Tuning a nanobody against a bacterial acylphosphatase

The target is an acylphosphatase from Eubacteriales: MVIRKHYYVDGRVQGVGFRYRAYYVAQNYGLTGYAINLDDGRVELEVQGEQALVDSFLDKVEEGHFIRIDSFEARSMPVNPDDNQFYID

The starting binder is a nanobody (VHH) of 117 residues: QVQLQESGGGLVQPGGSLRLSCAASGSFSSRFPMGWYRQAPGKQRELVAAIDPFGDTDYADSVKGRFTISRDNAKNTVYLQMNSLKPEDTAVYYCTAYNFYSDEDYWGQGTQVTVSS

The two are predicted to dock like this:
Amino acid sequence: MVIRKHYYVDGRVQGVGFRYRAYYVAQNYGLTGYAINLDDGRVELEVQGEQALVDSFLDKVEEGHFIRIDSFEARSMPVNPDDNQFYID
Amino acid sequence: QVQLQESGGGLVQPGGSLRLSCAASGSFSSRFPMGWYRQAPGKQRELVAAIDPFGDTDYADSVKGRFTISRDNAKNTVYLQMNSLKPEDTAVYYCTAYNFYSDEDYWGQGTQVTVSS
């Protein structure tokens, strides 16, 4: 089942390769969406794809050497069938 | 194979400054995040500063405002400018990088920084 989730992620998540790690995991899992740094120190991301892979996404990202997720807010989103890439900014 | 070579450590008086350098060689990519960890005797290794390929940085609370990390992607080198040094900054400082393509950590051998009167 394809799902889409929106996250705000807090912790040691900026300047630590989070967005690059997220991109790499998304490519390997076949997920689409985005990751961007927010001015308040959090990362905003959306991930879309197979439910099991979306549900494991943040745990896999946190395996990155410098990354520590302290907390996150999650929200379900409508699937966008036209979304075909995972981008970072 | 990636090699990280630290330099710039040494003995300095409180209030002094040091600049650490770490040059990466081998199969290194400028897309790898880099940073510095430190370990004082009897303590766990802690993150000091990190910088990603976009130039975004993170610092331990204990060094904010005193330490500055920067990188020169053309030279595959990361720097740590350490100002207003305190005795509690005494530690072995390790340069590190992360290859998110292969999920590999790279560590330098460490350079000693000693802040003492």

The site on the target includes a loop running from Q14 to G17, the helical residues R19, Y20, R21 and Y24, and a second loop formed by G64, H65 and F66. R12 and N37 lie on strands, and K60 and E63 are helical. The surface thus mixes charged groups, aromatic rings and glycine backbone.

All structures and outcomes here are computed predictions, with binding judged by a model's score for the interface and never measured. Residues are numbered sequentially along each chain, without an antibody numbering scheme. Mutations are always in the binder, and each trial is compared with the baseline, the best design so far. The first baseline is the starting nanobody, which the model cannot place on the target with confidence.

Trial 1 combines G35→K/D56→L/F100→L and is predicted to weaken binding. It puts a long cation in CDR1, removes an acid from CDR2 and trades an aromatic ring for a branched side chain in CDR3. Neither design docks reliably, so no contact can be blamed.

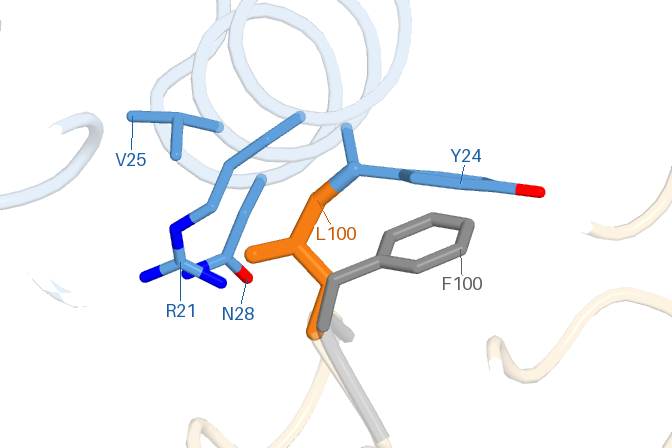
F100→L near target R21, Y24, V25 and N28, with the old binder laid onto the new pose; in the close-ups, old side chains are gray, new ones orange and target residues blue. Only one of the repeated predictions is pictured each time, with dashes for its possible hydrogen bonds; the description keeps to bonds found in a majority of the models.

Trial 2 tests G35→I alone, and predicted binding is reduced. Isoleucine adds branched bulk where glycine has no side chain. Crowding is plausible, but the binder's position remains too uncertain to show it.

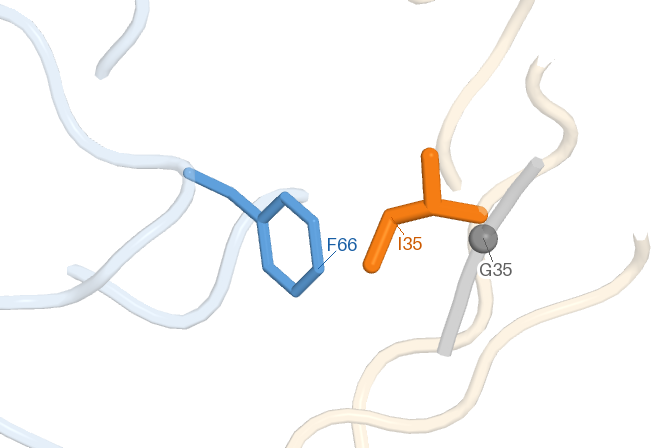
G35→I beside target F66.

In trial 3, R31→L/P33→F/D58→L is inferior by the score. Two charged residues and a proline give way to larger or more hydrophobic groups in CDR1 and CDR2. The added nonpolar surface yields no convincing binding mode.

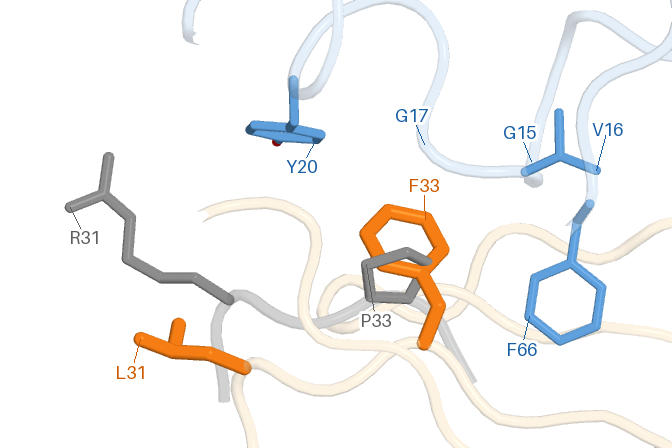
P33→F and R31→L with target G15, V16, G17, Y20 and F66.

With G35→H/D105→N, trial 4 is predicted to bind more weakly. A ring replaces the glycine, and a CDR3 acid becomes its neutral amide. With no dependable pose, their effects cannot be separated.

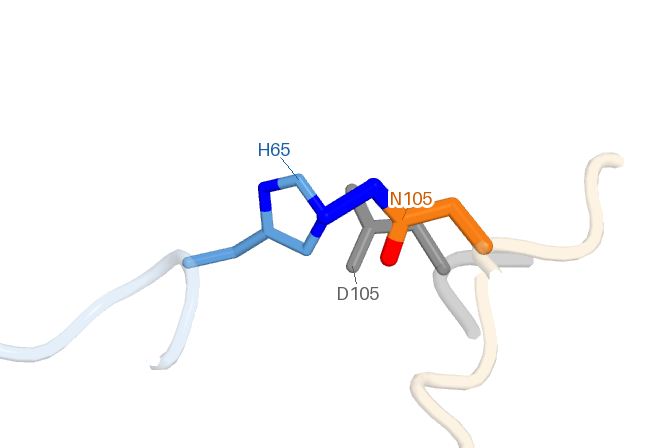
D105→N beside target H65.

Trial 5 introduces P33→L/P53→W and lowers predicted binding. Removing prolines from CDR1 and CDR2 could loosen both loops while adding bulk, although the unresolved complex offers no evidence either way.

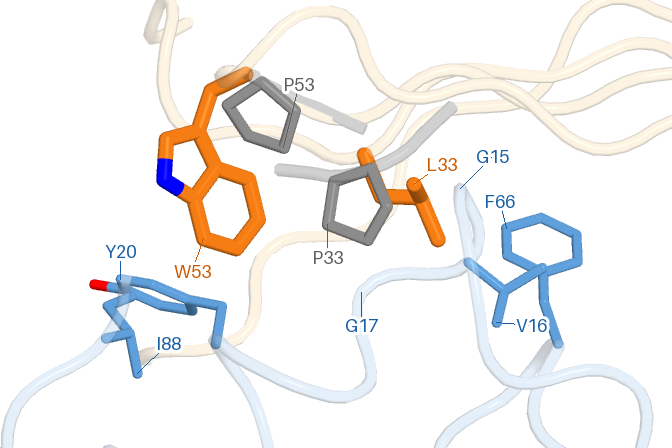
P33→L and P53→W with target G15, V16, G17, Y20, F66 and I88.

After D52→Y in trial 6, predicted binding is essentially unchanged. Exchanging this CDR2 acid for an aromatic ring leaves the binder without a well-defined position, and the mutation is not kept.

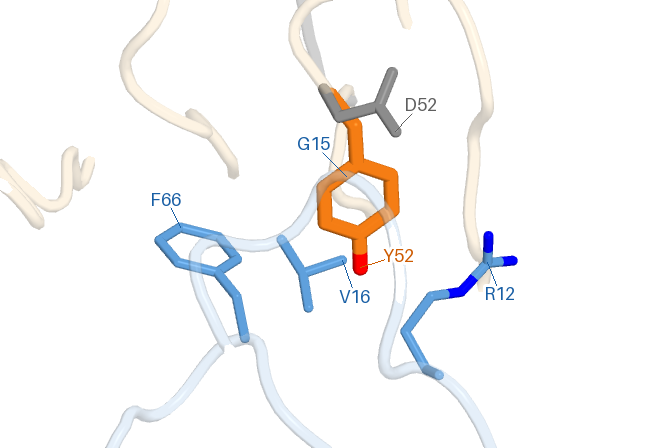
D52→Y near target R12, G15, V16 and F66, with the old binder laid onto the new pose.

Trial 7, G35→S, is predicted to weaken binding, and the pose is still uncertain. Small, polar serine and large, nonpolar isoleucine have now each lost on their own, suggesting that this position needs glycine's size or backbone freedom. The starting sequence remains the baseline.

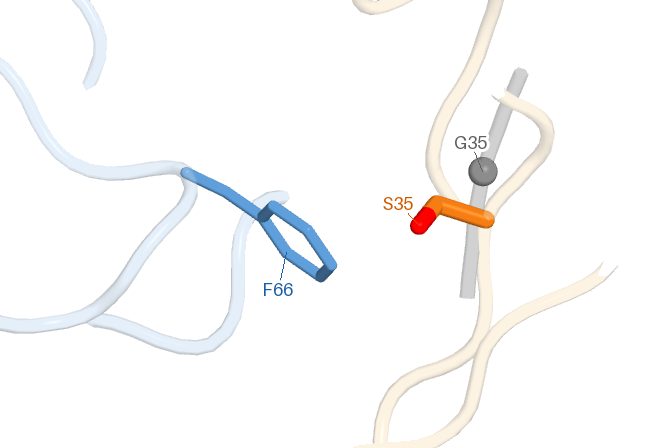
G35→S beside target F66.

Trial 8 makes the CDR2 mutation F54→S, and predicted binding is improved. A confident pose appears, in which S54 hydrogen-bonds to target R19 and forms a backbone hydrogen bond with target Y20. Nearby, binder D56 makes a salt bridge with the same arginine. A small hydroxyl group probably fits this polar spot better than a phenyl ring, which cannot offer the same hydrogen bond. This design becomes the baseline.

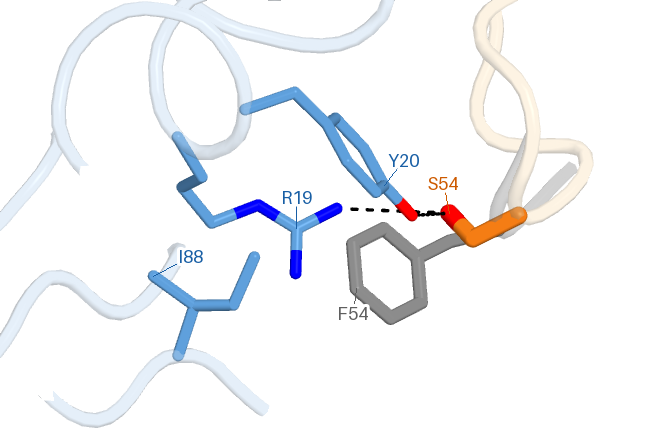
F54→S with target R19, Y20 and I88.

Trial 9 applies P33→I/P53→Y/D56→Q/Y101→F, and predicted binding is greatly reduced. The defined pose disappears. In the baseline, P33 rests against target G17 and F66, P53 against Y20, and Y101 against Y24, with which it also shares a backbone hydrogen bond. D56 pairs with target R19 and hydrogen-bonds to target N37. Glutamine cannot preserve the salt bridge, and larger residues may not fit where the prolines sit, but no single cause is isolated.

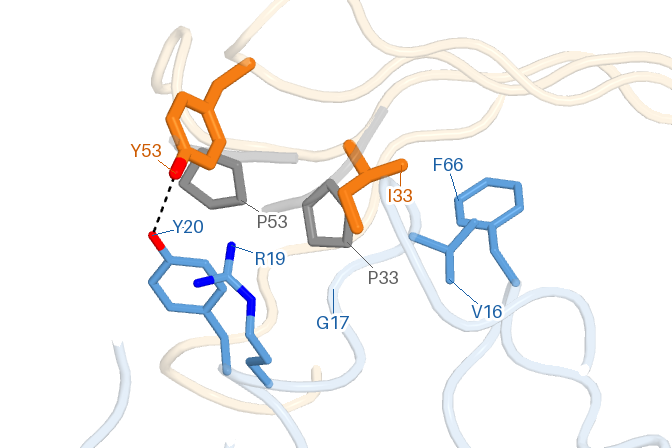
P33→I and P53→Y with target V16, G17, R19, Y20 and F66.

In trial 10, G35→R/D105→E is far inferior by the score, and the model again fails to place the binder. Baseline G35 just grazes target F66, so an arginine there may be hard to accommodate, in keeping with the earlier losses at this position. D105 lies against target H65 and hydrogen-bonds to it, a geometry that the longer glutamate could upset.

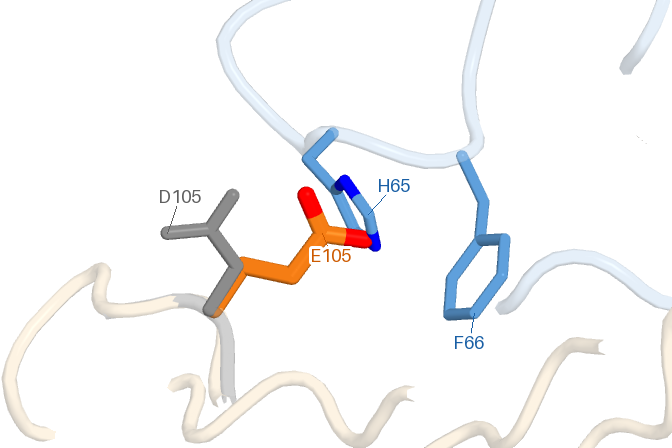
D105→E near target H65 and F66, with the variant laid onto the earlier design's pose.

Trial 11 carries P33→I/S54→F/Y101→L/D105→E and is predicted to bind more weakly. No reliable pose survives. Restoring phenylalanine removes the serine's hydrogen bond to target R19 and reverses the mutation that first gave a defined complex. That may be enough, although the other mutations also alter residues that touch target G17, F66, Y24 and H65.

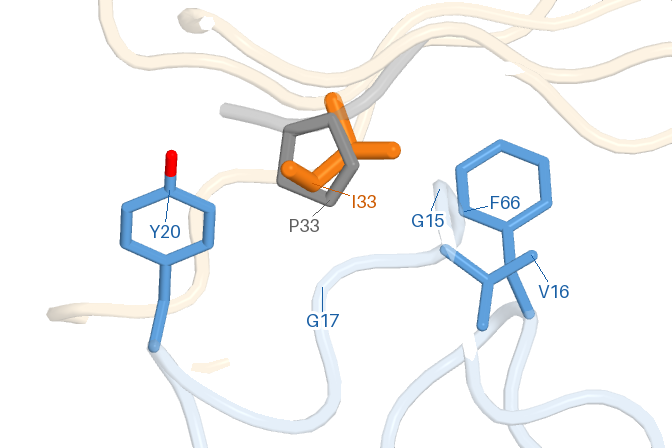
P33→I with target G15, V16, G17, Y20 and F66.

Trial 12, A97→V in CDR3, leaves predicted binding about the same. Alanine brushes target H65 and F66, and valine brushes only H65, so the extra carbons find no real packing. Binder S54 loses its backbone bond with target Y20, and binder W107 its contact with H65, at little apparent cost. Alanine stays.

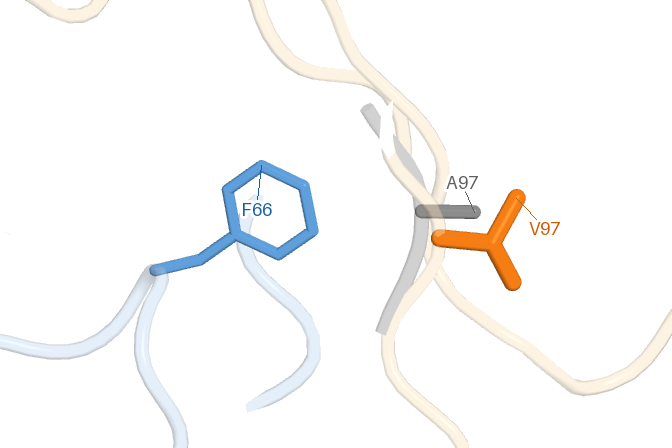
A97→V beside target F66.

Trial 13 pairs R31→D/D105→T and is predicted to strengthen binding. Neither arginine nor aspartate at 31 has a persistent contact. T105 still lies against target H65 but lacks the aspartate's hydrogen bond, so the contacts do not explain the gain. Removing a positive charge might help near an arginine-rich site, though this is conjecture. Both mutations enter the baseline.

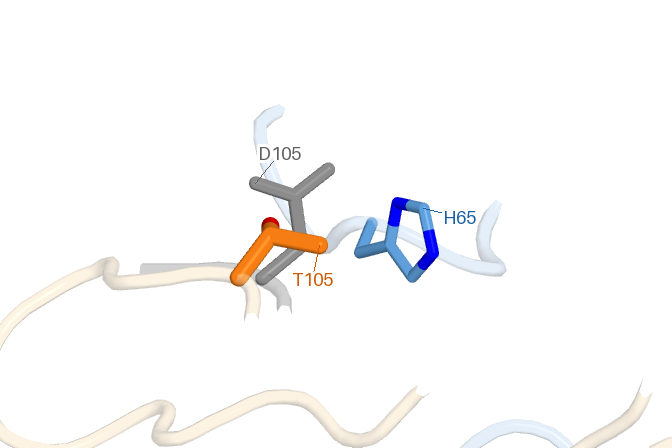
D105→T beside target H65.

With D58→N in trial 14, the binder is predicted to bind more tightly. The CDR2 aspartate lies against target R12 and V16. Asparagine keeps the V16 contact and hydrogen-bonds to the backbone of target Q14, while binder F100 loses its packing on target R21. An amide can donate a hydrogen bond where a carboxylate only accepts, which probably suits this stretch of exposed backbone. N58 is carried forward.

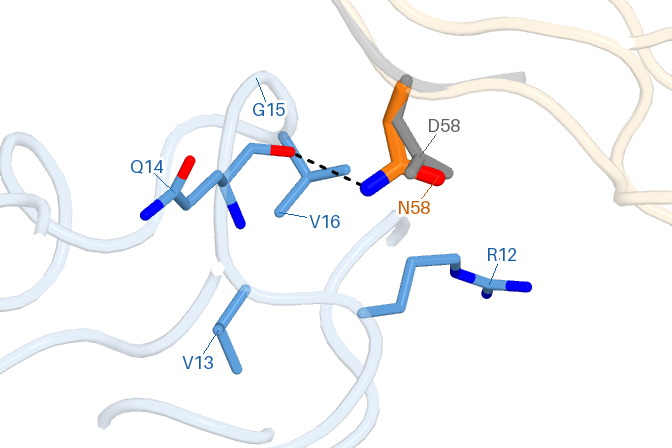
D58→N with target R12, V13, Q14, G15 and V16.

Trial 15 changes CDR3 with Y98→G/F100→P and is superior by the score. Y98 hydrogen-bonds to target R21 and covers G64, H65 and F66, whereas glycine only skims the last two. F100 contacts target Y20 and Y24 and has a backbone hydrogen bond with R21, while proline packs against Y20 alone. Elsewhere, binder P33 reaches target V16, S102 gains a backbone bond with R21, and Y37 leaves H65. A gain despite the loss of two rings suggests that the reshaped loop seats better. The pair is kept.

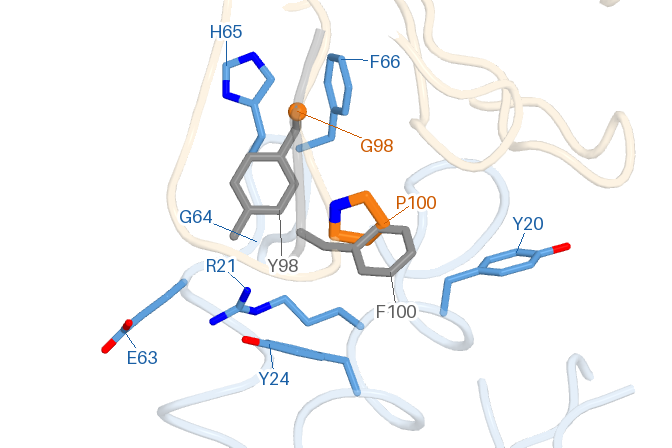
Y98→G and F100→P with target Y20, R21, Y24, E63, G64, H65 and F66.

Trial 16 makes the reversion G98→Y, and predicted binding is reduced. Tyrosine covers target G64, H65 and F66 again, but without its hydrogen bond to R21. The binder also loses the backbone bonds from D52 to target G15 and from S102 to R21, along with an N58 contact with R12. In this background, the ring seems to gain local packing at the expense of the fit elsewhere. The baseline keeps glycine.

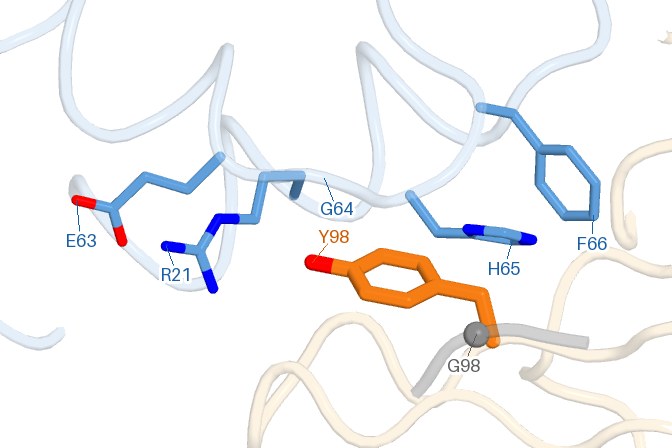
G98→Y with target R21, E63, G64, H65 and F66.

In trial 17, P33→T/G98→Y/Y101→V improves predicted binding. T33 keeps the proline's contacts with target V16, G17 and F66, and V101 stays against Y24 without the earlier backbone bond. This time Y98 both packs against and hydrogen-bonds to target R21, besides covering G64 to F66. Binder D31 gains a hydrogen bond to Y24, P100 shifts from Y20 to Y24, and binder Y37 trades its bond to R12 for contact with H65. The D52 backbone bond to G15 is lost. Since tyrosine alone was unfavorable, the gain appears to depend on T33, V101 or both. All three join the baseline.

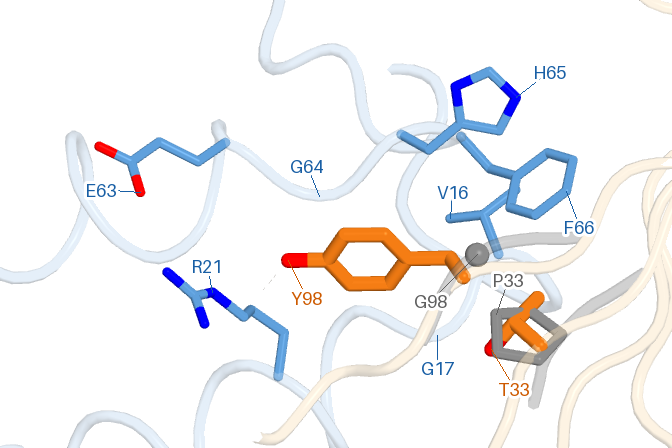
P33→T and G98→Y with target V16, G17, R21, E63, G64, H65 and F66.

Trial 18, I51→R/T105→I, is predicted to weaken binding sharply. I105 extends its packing from target H65 to F66, and position 51 in CDR2 only grazes G15 with either side chain. However, binder Y98 loses its hold on target R21 and T33 leaves G17, although P100 regains Y20. Residue 51 usually faces a nanobody's core, where arginine could disturb CDR2, but the larger residue at 105 may also shift the fit. Neither is kept.

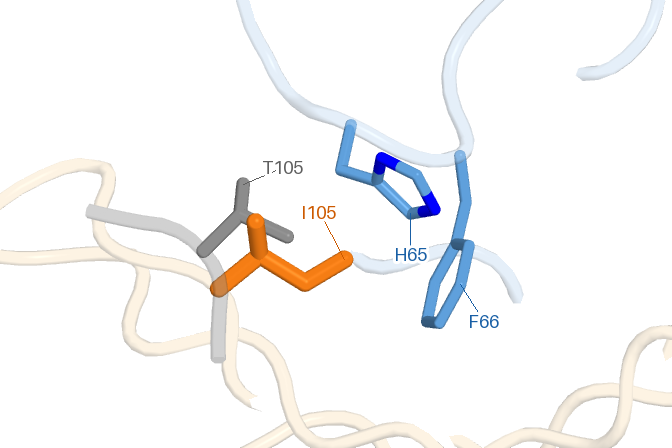
T105→I with target H65 and F66.

Trial 19 combines F32→A/Y98→L/N99→D/S102→T and is predicted to bind more tightly. L98 packs against target G64 and F66, giving up the tyrosine's contacts with R21 and H65. Positions 32, 99 and 102 have no lasting contact before or after. Binder D31 now lies against target Y20 and Y24, and binder Y37 regains its hydrogen bond to R12 while losing its packing on H65. A backbone bond from P100 to R21 and the packing of D103 on R21 also go. Leucine may fill the space with less strain than tyrosine, but indirect effects of the other mutations could matter as much. All four are kept.

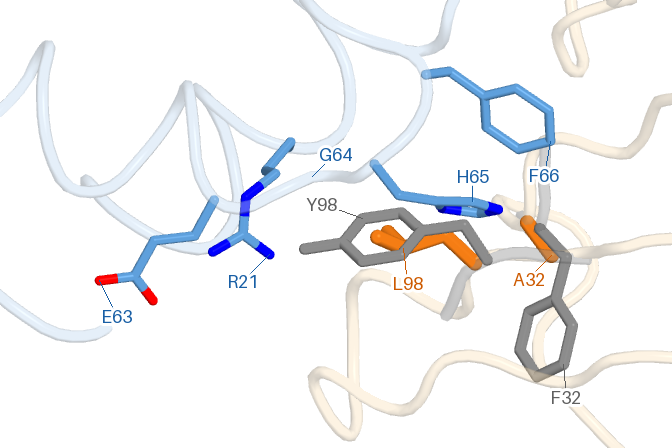
Y98→L and F32→A with target R21, E63, G64, H65 and F66.

The design from trial 19 is the best overall, with a confidently modelled interface and predicted binding far better than at the start: QVQLQESGGGLVQPGGSLRLSCAASGSFSSDATMGWYRQAPGKQRELVAAIDPSGDTNYADSVKGRFTISRDNAKNTVYLQMNSLKPEDTAVYYCTALDPVTDETYWGQGTQVTVSS

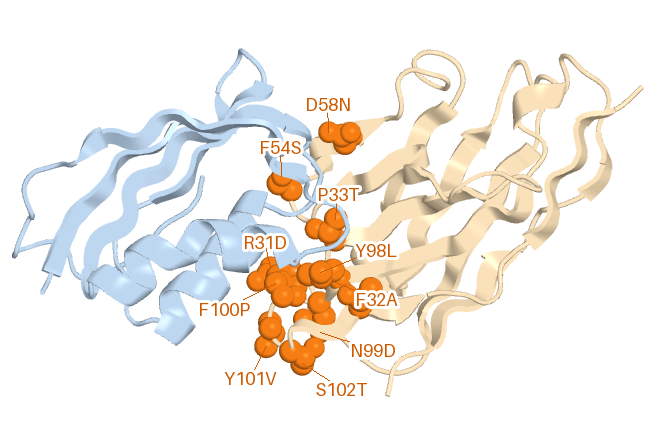
The final complex, with the target in pale blue, the binder in pale orange and side chains that differ from the start as orange spheres.

The predictions favor a binder that meets the target's R19 and its Q14 to G17 loop with short polar side chains in CDR2. D52 and D56 form salt bridges with R19, S54 hydrogen-bonds to it, and N58 bonds to the Q14 backbone. Serine at 54 and asparagine at 58 have the clearest support, since each improves predicted binding on its own. In CDR3, D103 pairs with target R21 and K60, although it also lies near the like charge of E63.

Against the target's rings, the predictions mostly favor compact side chains. Binder D31, P53, P100 and V101 cover Y20 and Y24 between them. T33, A50 and L98 gather around F66, and T96 and T105 lie against H65. The framework completes this patch, with L47 on F66, W107 on H65, and Y37 packing on F66 while hydrogen-bonding to R12 and the H65 backbone. Many of these residues were never varied alone, so their roles are inferred from the modelled structure. The best choice at 98 depends on the surrounding sequence.

The predictions argue against replacing G35 or putting phenylalanine at 54. More tentatively, because the evidence comes from combined mutations, they disfavor large hydrophobic residues at 33 and 53, loss of the acid at 56, arginine at 51, and glutamate or isoleucine at 105. On this surface, they reward well-placed polar groups and a close fit more consistently than added hydrophobic bulk.